The target is a Tir chaperone protein (CesT) family protein from an unclassified Rhizobacter.

Target sequence: MTTESRLWRRRFIELTESLYRLRGQVPPPVADALEGSWQTTLQLRDVRFRLLHDDPDDSIGNFLLQCHFCSIAEEPPADMMLAALELNHGLARQAAGMFVFDADTRELIFSLLSPLQDASAPGVLRTMEGMVPMVHHWRALIPQACH

Starting binder: MFLSLPEVLVVLWEEYIKLLRKYAKRNGLPPSDLLSFEIYLNEDGDRVLVYDEKGKTKEIVLE

Predicted structure:
């Protein structure tokens, strides 16, 4: 009988491995994936994405998909932070993810909680690809703040 | 209830386009510079993003 222990951690690992293979890449080693938080990163046309699964004993089956919009070396411009908050206002109405600022890394990130149950590597990849033009456009609009 | 990934992508793009329209109005910018992105329904009912990149029209099916 398949144990239900760490079912969602295993499904997350499989999803990330499939993503790497779809891109013709070797998946990273999974030796540490059985303990604690696990993450992997992928890059599409200069846009970095992170997939994260926090709890190996997770019984709910969600993962985080994060898209790096820009790095901010100095004080974040008020206009940029207000724009991100305006987007959040609309996104929150439908629980469609949110923009966050990671003060430790100084990155503006779009972060989305997504279910593993119906996740597929082609579907996740299409979603990431669909974000790429937005990221490029955002960076071009605010070039002195985004690096 | 979670939205599916295609549904999230549609919502995100709709909000971004709406933000760009507001930004153009607030700053007196030509809408054509910021409104190169449009979402339409194709004949199959799919949401499609249309945009210009380096003088070429591109399309991404969001659903």
């Amino acid at each position: 009988m398949t144990t239900e222990s760490r079912l969602w951690r295993r499904r997350f690992i499989e999803l990330t491995e499939s993503l790497y293979r779809l891109r013709g890449q070797v998946p990273p080693p999974v030796a540490d994936a059985l303990e604690g938080s696990w993450q992997t990163t992928l890059q599409l046309r200069d846009v970095r994405f992170r997939l994260l699964h926090d709890d190996p004993d997770d019984s709910i089956g969600n993962f985080l998909l994060q898209c790096h919009f820009c790095s901010i070396a100095e004080e974040p411009p008020a206009d940029m932070m207000l724009a991100a908050l305006e987007l959040n206002h609309g996104l929150a109405r439908q629980a469609a993810g949110m923009f966050v600022f990671d003060a430790d890394t100084r990155e503006l990130i779009f972060s989305l909680l997504s279910p593993l149950q119906d996740a597929s590597a082609p579907g996740v990849l299409r979603t990431m690809e669909g974000m790429v033009p937005m990221v490029h456009h955002w960076r071009a609009l605010i070039p002195q703040a985004c690096h | 209830m979670f939205l599916s990934l295609p549904e999230v992508l549609v919502v995100l793009w709709e909000e971004y386009i709406k933000l760009l329209r507001k930004y153009a109005k607030r700053n007196g910018l030509p809408p054509s510079d910021l409104l190169s992105f449009e979402i339409y329904l194709n004949e199959d009912g799919d949401r499609v993003l249309v945009y210009d990149e380096k003088g070429k029209t591109k399309e991404i099916v969001l659903e």

All structures and outcomes here are computed, so each verdict reflects a prediction rather than a measurement.

## Step 1: position 2

The first swap is F to L at position 2, in the binder's opening loop, where the phenylalanine rests against target N62, L113 and P115. It is predicted to be tolerated, and the starting design remains the current lead. Leucine keeps target L113 and P115 and trades N62 for S114, suggesting that this patch does not need an aromatic ring.

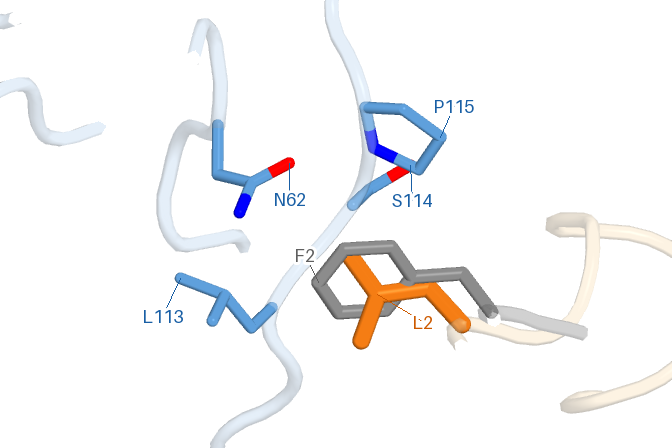
F to L at position 2 near target N62, L113, S114 and P115, with the old side chain gray, the new one orange and target residues blue. These views use one predicted model apiece and draw its polar contacts as dashes; the discussion ignores those that don't recur across predictions.

## Step 2: positions 23 and 33

Y to F at position 23, in the binder's helix, comes with D to S at position 33, in a loop. Neither old residue touches the target consistently. Predicted affinity is essentially unchanged, and neither swap is kept. The replacements also form no lasting contacts, which may explain why little changes.

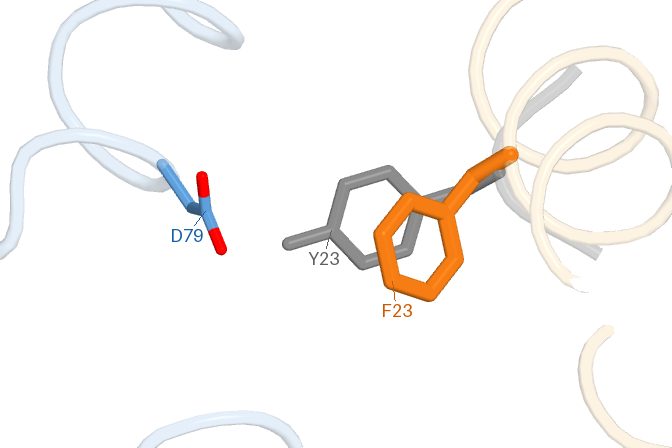
Y to F at position 23, shown with target D79.

## Step 3: position 19

L to A at position 19 shortens a helix side chain that lies against target A83, E86 and L87. Predicted affinity is higher, and this design becomes the current lead. Alanine retains only target L87, but farther along the helix, binder Y23 now reaches target L141 and binder R26 reaches target L82. A smaller residue may let the helix settle into a better fit.

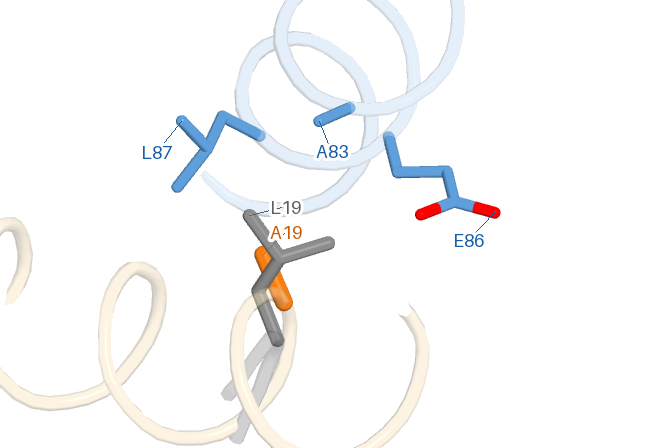
L to A at position 19 beside target A83, E86 and L87.

## Step 4: position 26

The swap is R to P at position 26, where the helix arginine forms salt bridges with target D79 and E86 and touches L82. It is predicted to be damaging and is dropped. Proline keeps none of these contacts, and binder Y23 shifts from target L141 to A83. Lost charge pairing is a likely cause, though proline may also disturb the helix because it lacks a backbone amide hydrogen.

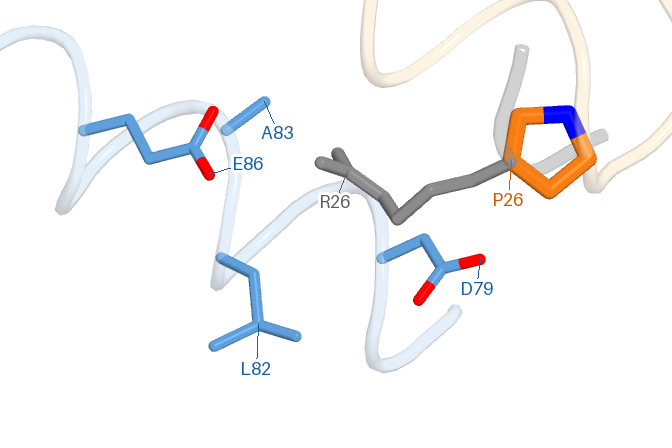
R to P at position 26 with target D79, L82, A83 and E86.

## Step 5: positions 20 and 23

This step combines L to M at position 20 with Y to F at position 23. The old helix residues touch target H137 and L141, respectively. The pair is predicted to be tolerated, and the current lead stands. Methionine adds target W138 and L141, while phenylalanine adds target D79 and I142, so a wider set of contacts does not guarantee a predicted gain.

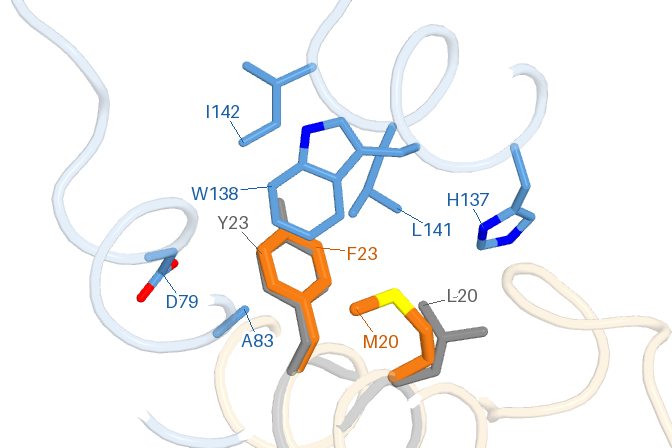
L to M at position 20 and Y to F at position 23 among target D79, A83, H137, W138, L141 and I142.

## Step 6: position 60

I to R at position 60 replaces a residue in the binder's third strand that leans on target P133. The result is a predicted loss, so isoleucine stays. Arginine touches target E129 and G130 but brings its positive charge near target R45. That repulsion may outweigh a new salt bridge between binder E53 and the same target arginine.

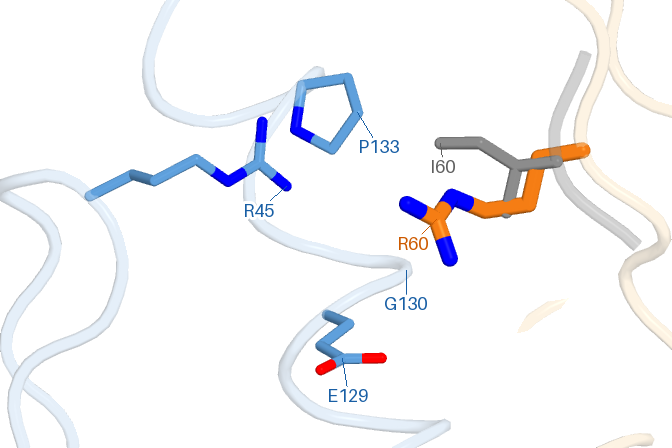
I to R at position 60 near target R45, E129, G130 and P133.

## Step 7: positions 40 and 53

Y to K at position 40 and E to W at position 53 alter the binder's first and second strands. Neither old residue has a lasting target contact. Together they are predicted to be advantageous, and both enter the current lead.

Binder K40 stays off the interface, while W53 lies against target H136, H137 and A140. Binder L20 moves from target H137 to W138 and L141, and binder Y16 gains a hydrogen bond to the target M134 backbone. The broad indole ring plausibly helps by covering more surface, but neither swap is tested alone.

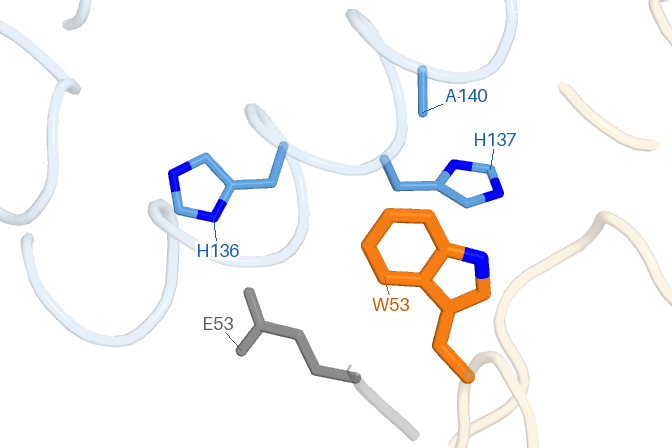
E to W at position 53 with target H136, H137 and A140, the old binder overlaid on the new pose.

## Step 8: positions 16 and 34

Y to H at position 16 is paired with L to K at position 34. The helix tyrosine nestles among target L87, M134, H137 and W138, hydrogen bonding to H137 and to the backbones of M134 and W138. The loop leucine only grazes target H137 and L141.

This variant is expected to be a weaker binder and is set aside. Histidine keeps only contact with target M134 and a hydrogen bond to H137. Binder K34 gains a backbone hydrogen bond to target H137, while binder D33 and L35 lose theirs. The smaller ring probably underfills the site, although the loop swap may contribute.

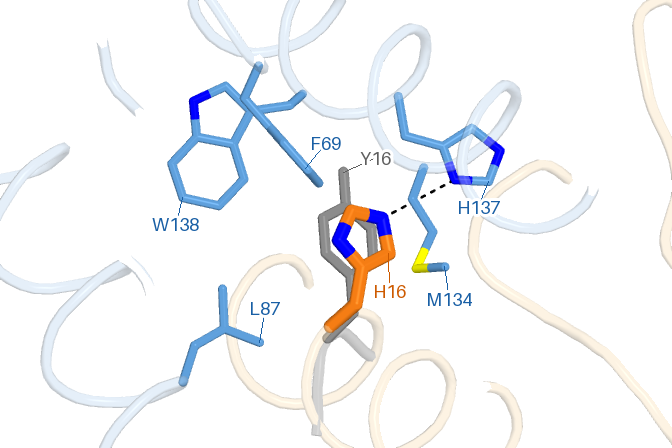
Y to H at position 16 among target F69, L87, M134, H137 and W138.

## Step 9: position 51

The swap is Y to E at position 51, where a tyrosine on the binder's second strand sits against target P133. Predicted affinity is lower, and tyrosine is retained. Glutamate still touches the proline, but a charged side chain probably suits that nonpolar ring less well. Binder K58 also approaches the like charge of target R45, and binder Y16 and D33 each lose a hydrogen bond.

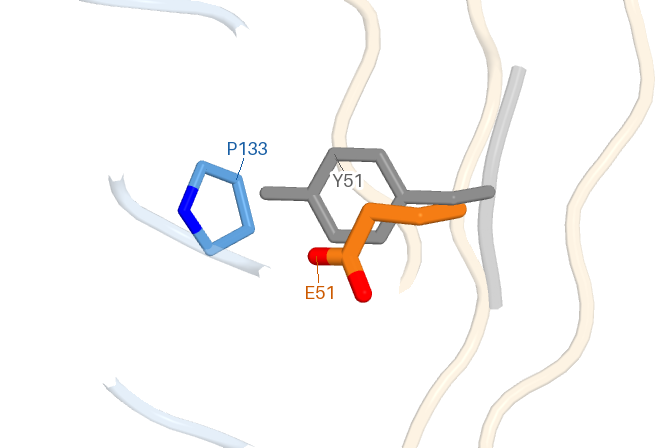
Y to E at position 51 beside target P133.

## Step 10: position 15

E to V at position 15 removes a charge from the helix where it meets target G90 and L91. The predicted effect is neutral, so the current lead is unchanged. Valine keeps both contacts and adds target L87, which suggests that the glutamate's charge contributes little here.

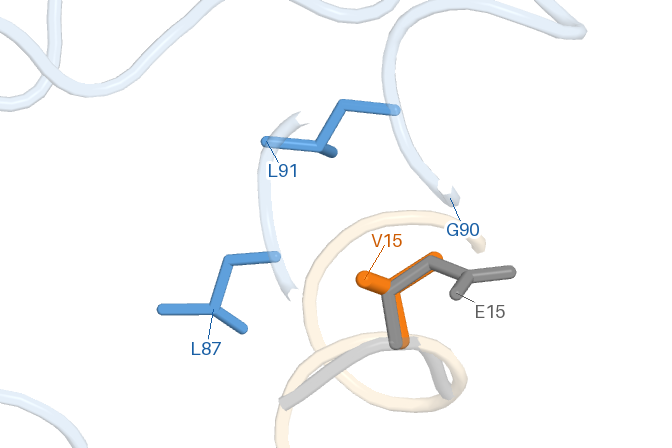
E to V at position 15 with target L87, G90 and L91.

## Step 11: positions 5 and 15

L to D at position 5 accompanies E to D at position 15. The leucine, early in the helix, touches target V124 and T127, and the glutamate touches target G90 and L91. The pair is predicted to be tolerated but is not carried forward. Binder D15 preserves its contacts, whereas D5 disengages and V8 and L12 lose some packing. New contacts from binder M1 and L3 may compensate.

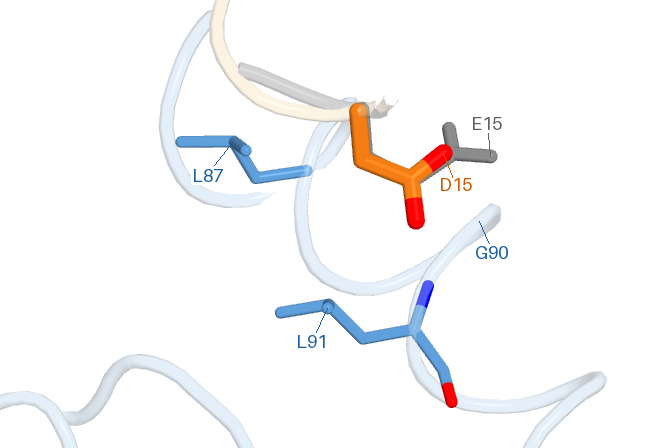
E to D at position 15 near target L87, G90 and L91.

## Step 12: positions 12 and 16

The helix receives L to F at position 12 and Y to W at position 16. The leucine occupies a hydrophobic pocket of target L91, F99, F110, M131 and M134, and the tyrosine hydrogen bonds to target M134, H137 and W138. The outcome is a large predicted loss, and both swaps are discarded.

The new rings keep the old packing partners, and phenylalanine adds target F69, but tryptophan makes none of the tyrosine's hydrogen bonds. Binder Y23 and L29 also leave target L141. Crowding and lost polar bonds are both plausible causes, and the two swaps' effects cannot be separated.

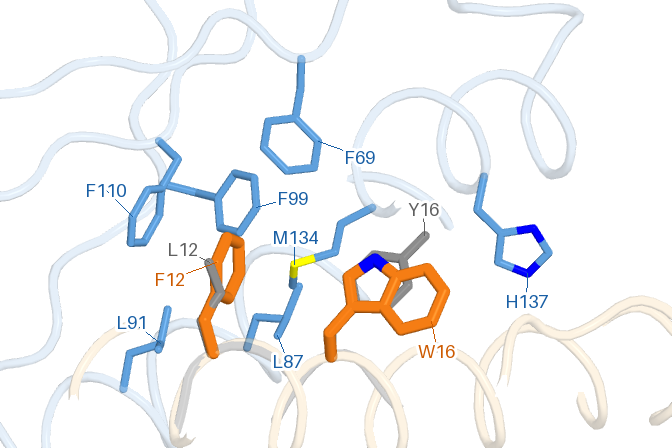
L to F at position 12 and Y to W at position 16 among target F69, L87, L91, F99, F110, M134 and H137.

## Step 13: positions 3 and 53

L to S at position 3 comes with W to Q at position 53. The loop leucine touches target Q94, and the tryptophan covers target H136, H137 and A140. Predicted affinity is about the same, leaving the current lead in place. Serine hydrogen bonds to the target Q94 backbone, while glutamine only brushes target P133 and H136. Either the new bond offsets lost packing, or binder W53 matters less than step 7 suggests.

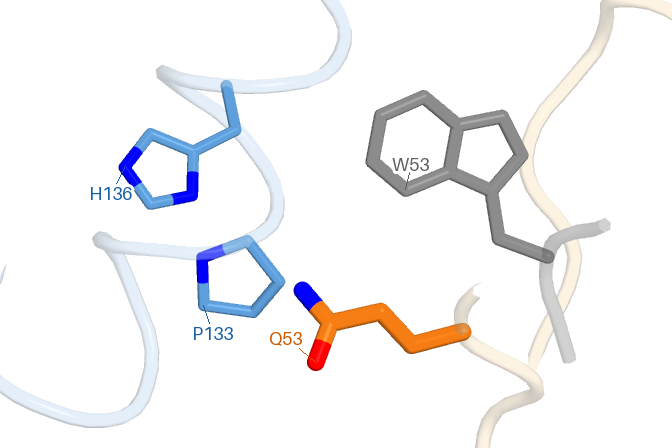
W to Q at position 53 with target P133 and H136, the old binder overlaid on the new pose.

## Step 14: positions 29 and 35

L to F at position 29 and L to E at position 35 change the loop after the helix. Binder L29 touches target L141, while binder L35 meets target H137 through packing and a backbone hydrogen bond. The pair is expected to reduce affinity and is dropped. Phenylalanine finds no stable partner. Glutamate still touches target H137, but the backbone bonds from binder positions 33 and 35 disappear, suggesting a displaced loop.

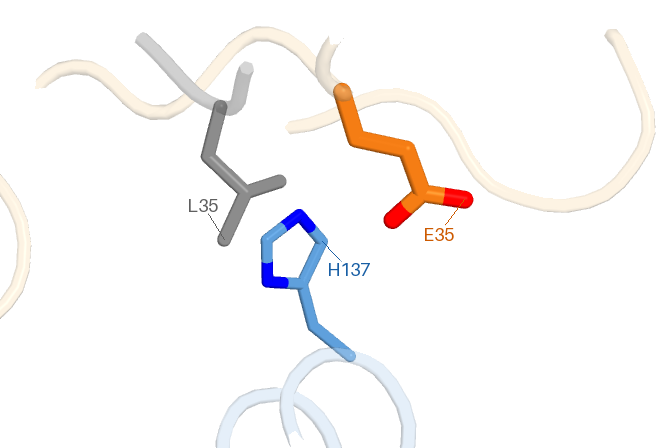
L to E at position 35 beside target H137, the old binder overlaid on the new pose.

## Step 15: position 23

Y to W at position 23 enlarges a helix residue that by now contacts target D79, L141 and I142. This is predicted to be damaging, so tyrosine stays. Tryptophan keeps target D79 and L141 but loses I142, and binder Y16, L20 and L29 each give up an interaction. Since phenylalanine is tolerated in earlier paired swaps, the extra bulk is the likely problem.

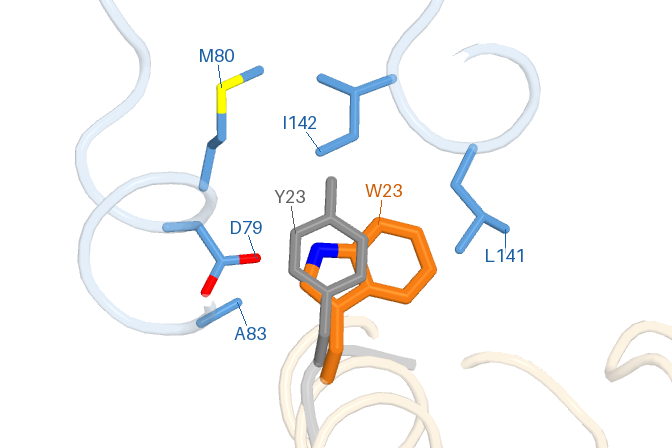
Y to W at position 23 among target D79, M80, A83, L141 and I142.

## Step 16: positions 34 and 35

L to I at position 34 joins L to N at position 35. The first leucine skims target H137 and L141, and the second holds H137 by packing and a backbone hydrogen bond. Predicted affinity falls, and neither swap is kept. Neither new residue engages the target consistently, and binder Y16 loses its bonds to the target M134 and W138 backbones. The loop may therefore help position the helix.

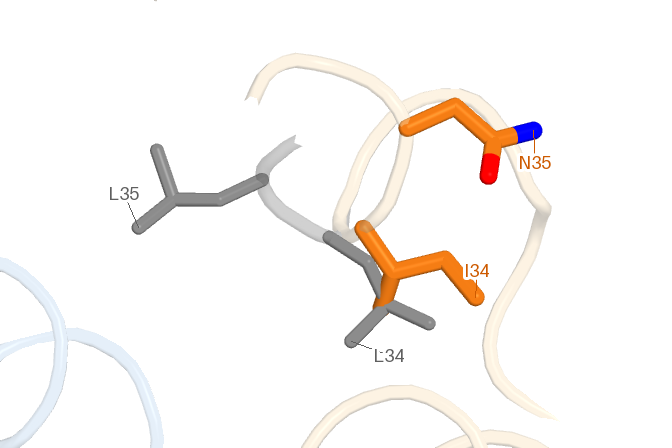
L to I at position 34 and L to N at position 35, the old binder overlaid on the new pose.

## Step 17: position 15

E to F at position 15 puts a ring where glutamate touches target G90 and L91. No clear change in affinity is predicted, and the current lead stands. Phenylalanine contacts only target G90, consistent with an interface edge that accepts varied side chains without rewarding bulk.

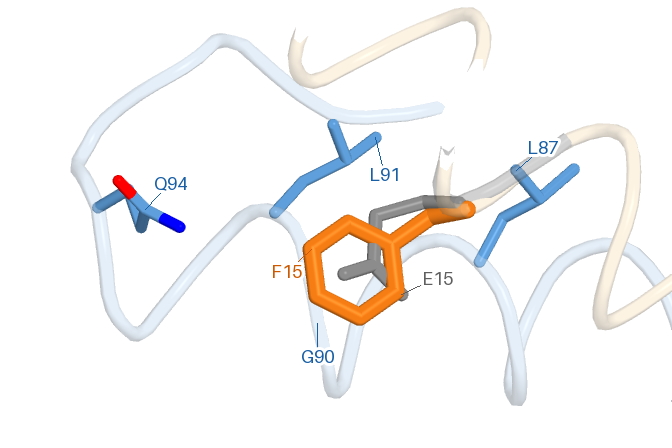
E to F at position 15 near target L87, G90, L91 and Q94.

## Step 18: position 62

The swap is L to K at position 62, near the binder's C terminus, where leucine makes only glancing contact with target R126. The variant is expected to be a much weaker binder and is discarded. Lysine has no lasting target contact, binder Y16 loses its bond to the target M134 backbone, and binder L20 shifts from target W138 to H137. These changes do not explain so large an effect. The leucine may support the binder's own fold.

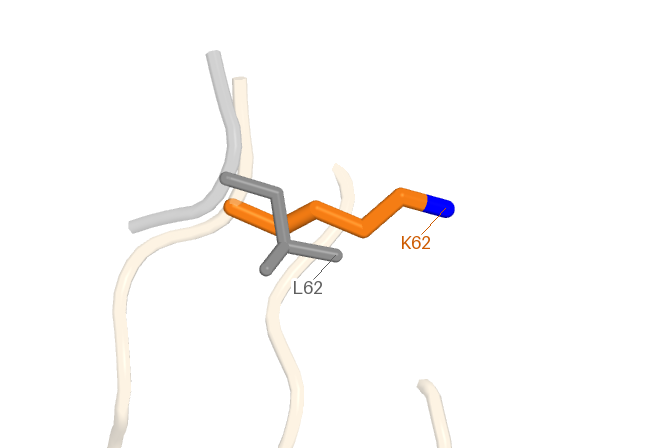
L to K at position 62, with no target residue close enough to draw.

## Step 19: positions 15 and 34

E to D at position 15 is combined with L to F at position 34. The glutamate lies against target G90 and L91, and the leucine lightly touches target H137 and L141. The result is a predicted loss, and the current lead is retained. Aspartate keeps target G90 and hydrogen bonds to the L91 backbone, while phenylalanine just brushes target H137. The contacts offer no clear cause. Aspartate is tolerated in step 11, which points tentatively to position 34.

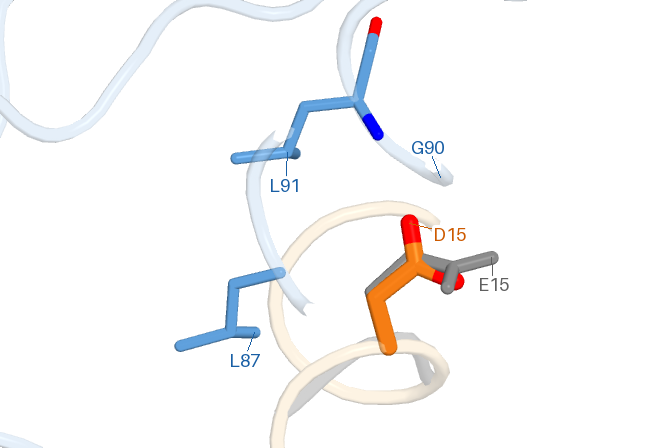
E to D at position 15 beside target L87, G90 and L91.

## The resulting design

The best design is the one from step 7, carrying L to A at position 19, Y to K at position 40 and E to W at position 53. It is expected to be a much stronger binder than the start, and its interface is predicted with confidence.

Final binder: MFLSLPEVLVVLWEEYIKALRKYAKRNGLPPSDLLSFEIKLNEDGDRVLVYDWKGKTKEIVLE

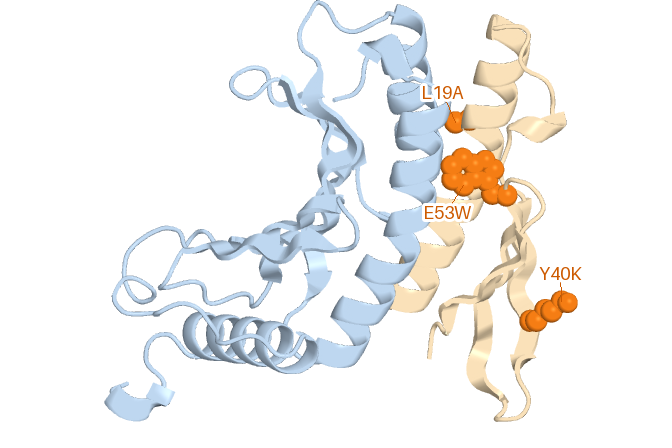
The final complex, with the target pale blue, the binder pale orange and the side chains that differ from the start as orange spheres.

## What the target wants

The predictions favor a binder helix with leucine at position 12 in the target's hydrophobic pocket and tyrosine at 16 bonding to target M134, H137 and W138, although these positions are tested only in paired swaps. Farther along, they favor a small residue at 19, a ring no larger than tyrosine at 23, and arginine at 26 facing target D79 and E86. Position 15 accepts varied chemistry, and the binder's N-terminal region appears forgiving.

Beyond the helix, the predictions favor tyrosine at 51 against target P133 and isoleucine at 60 near target G130. Tryptophan at 53 extends the interface, but its individual contribution is unresolved. The binder's leucines at 29, 34 and 35 are best preserved, since every variant altering them is a predicted loss, and so is L62 despite its slight contact.

The changes to avoid, by these predictions, are proline at 26, larger side chains at 12 and 16 together, glutamate at 51, lysine at 62, and positive charge near target R45.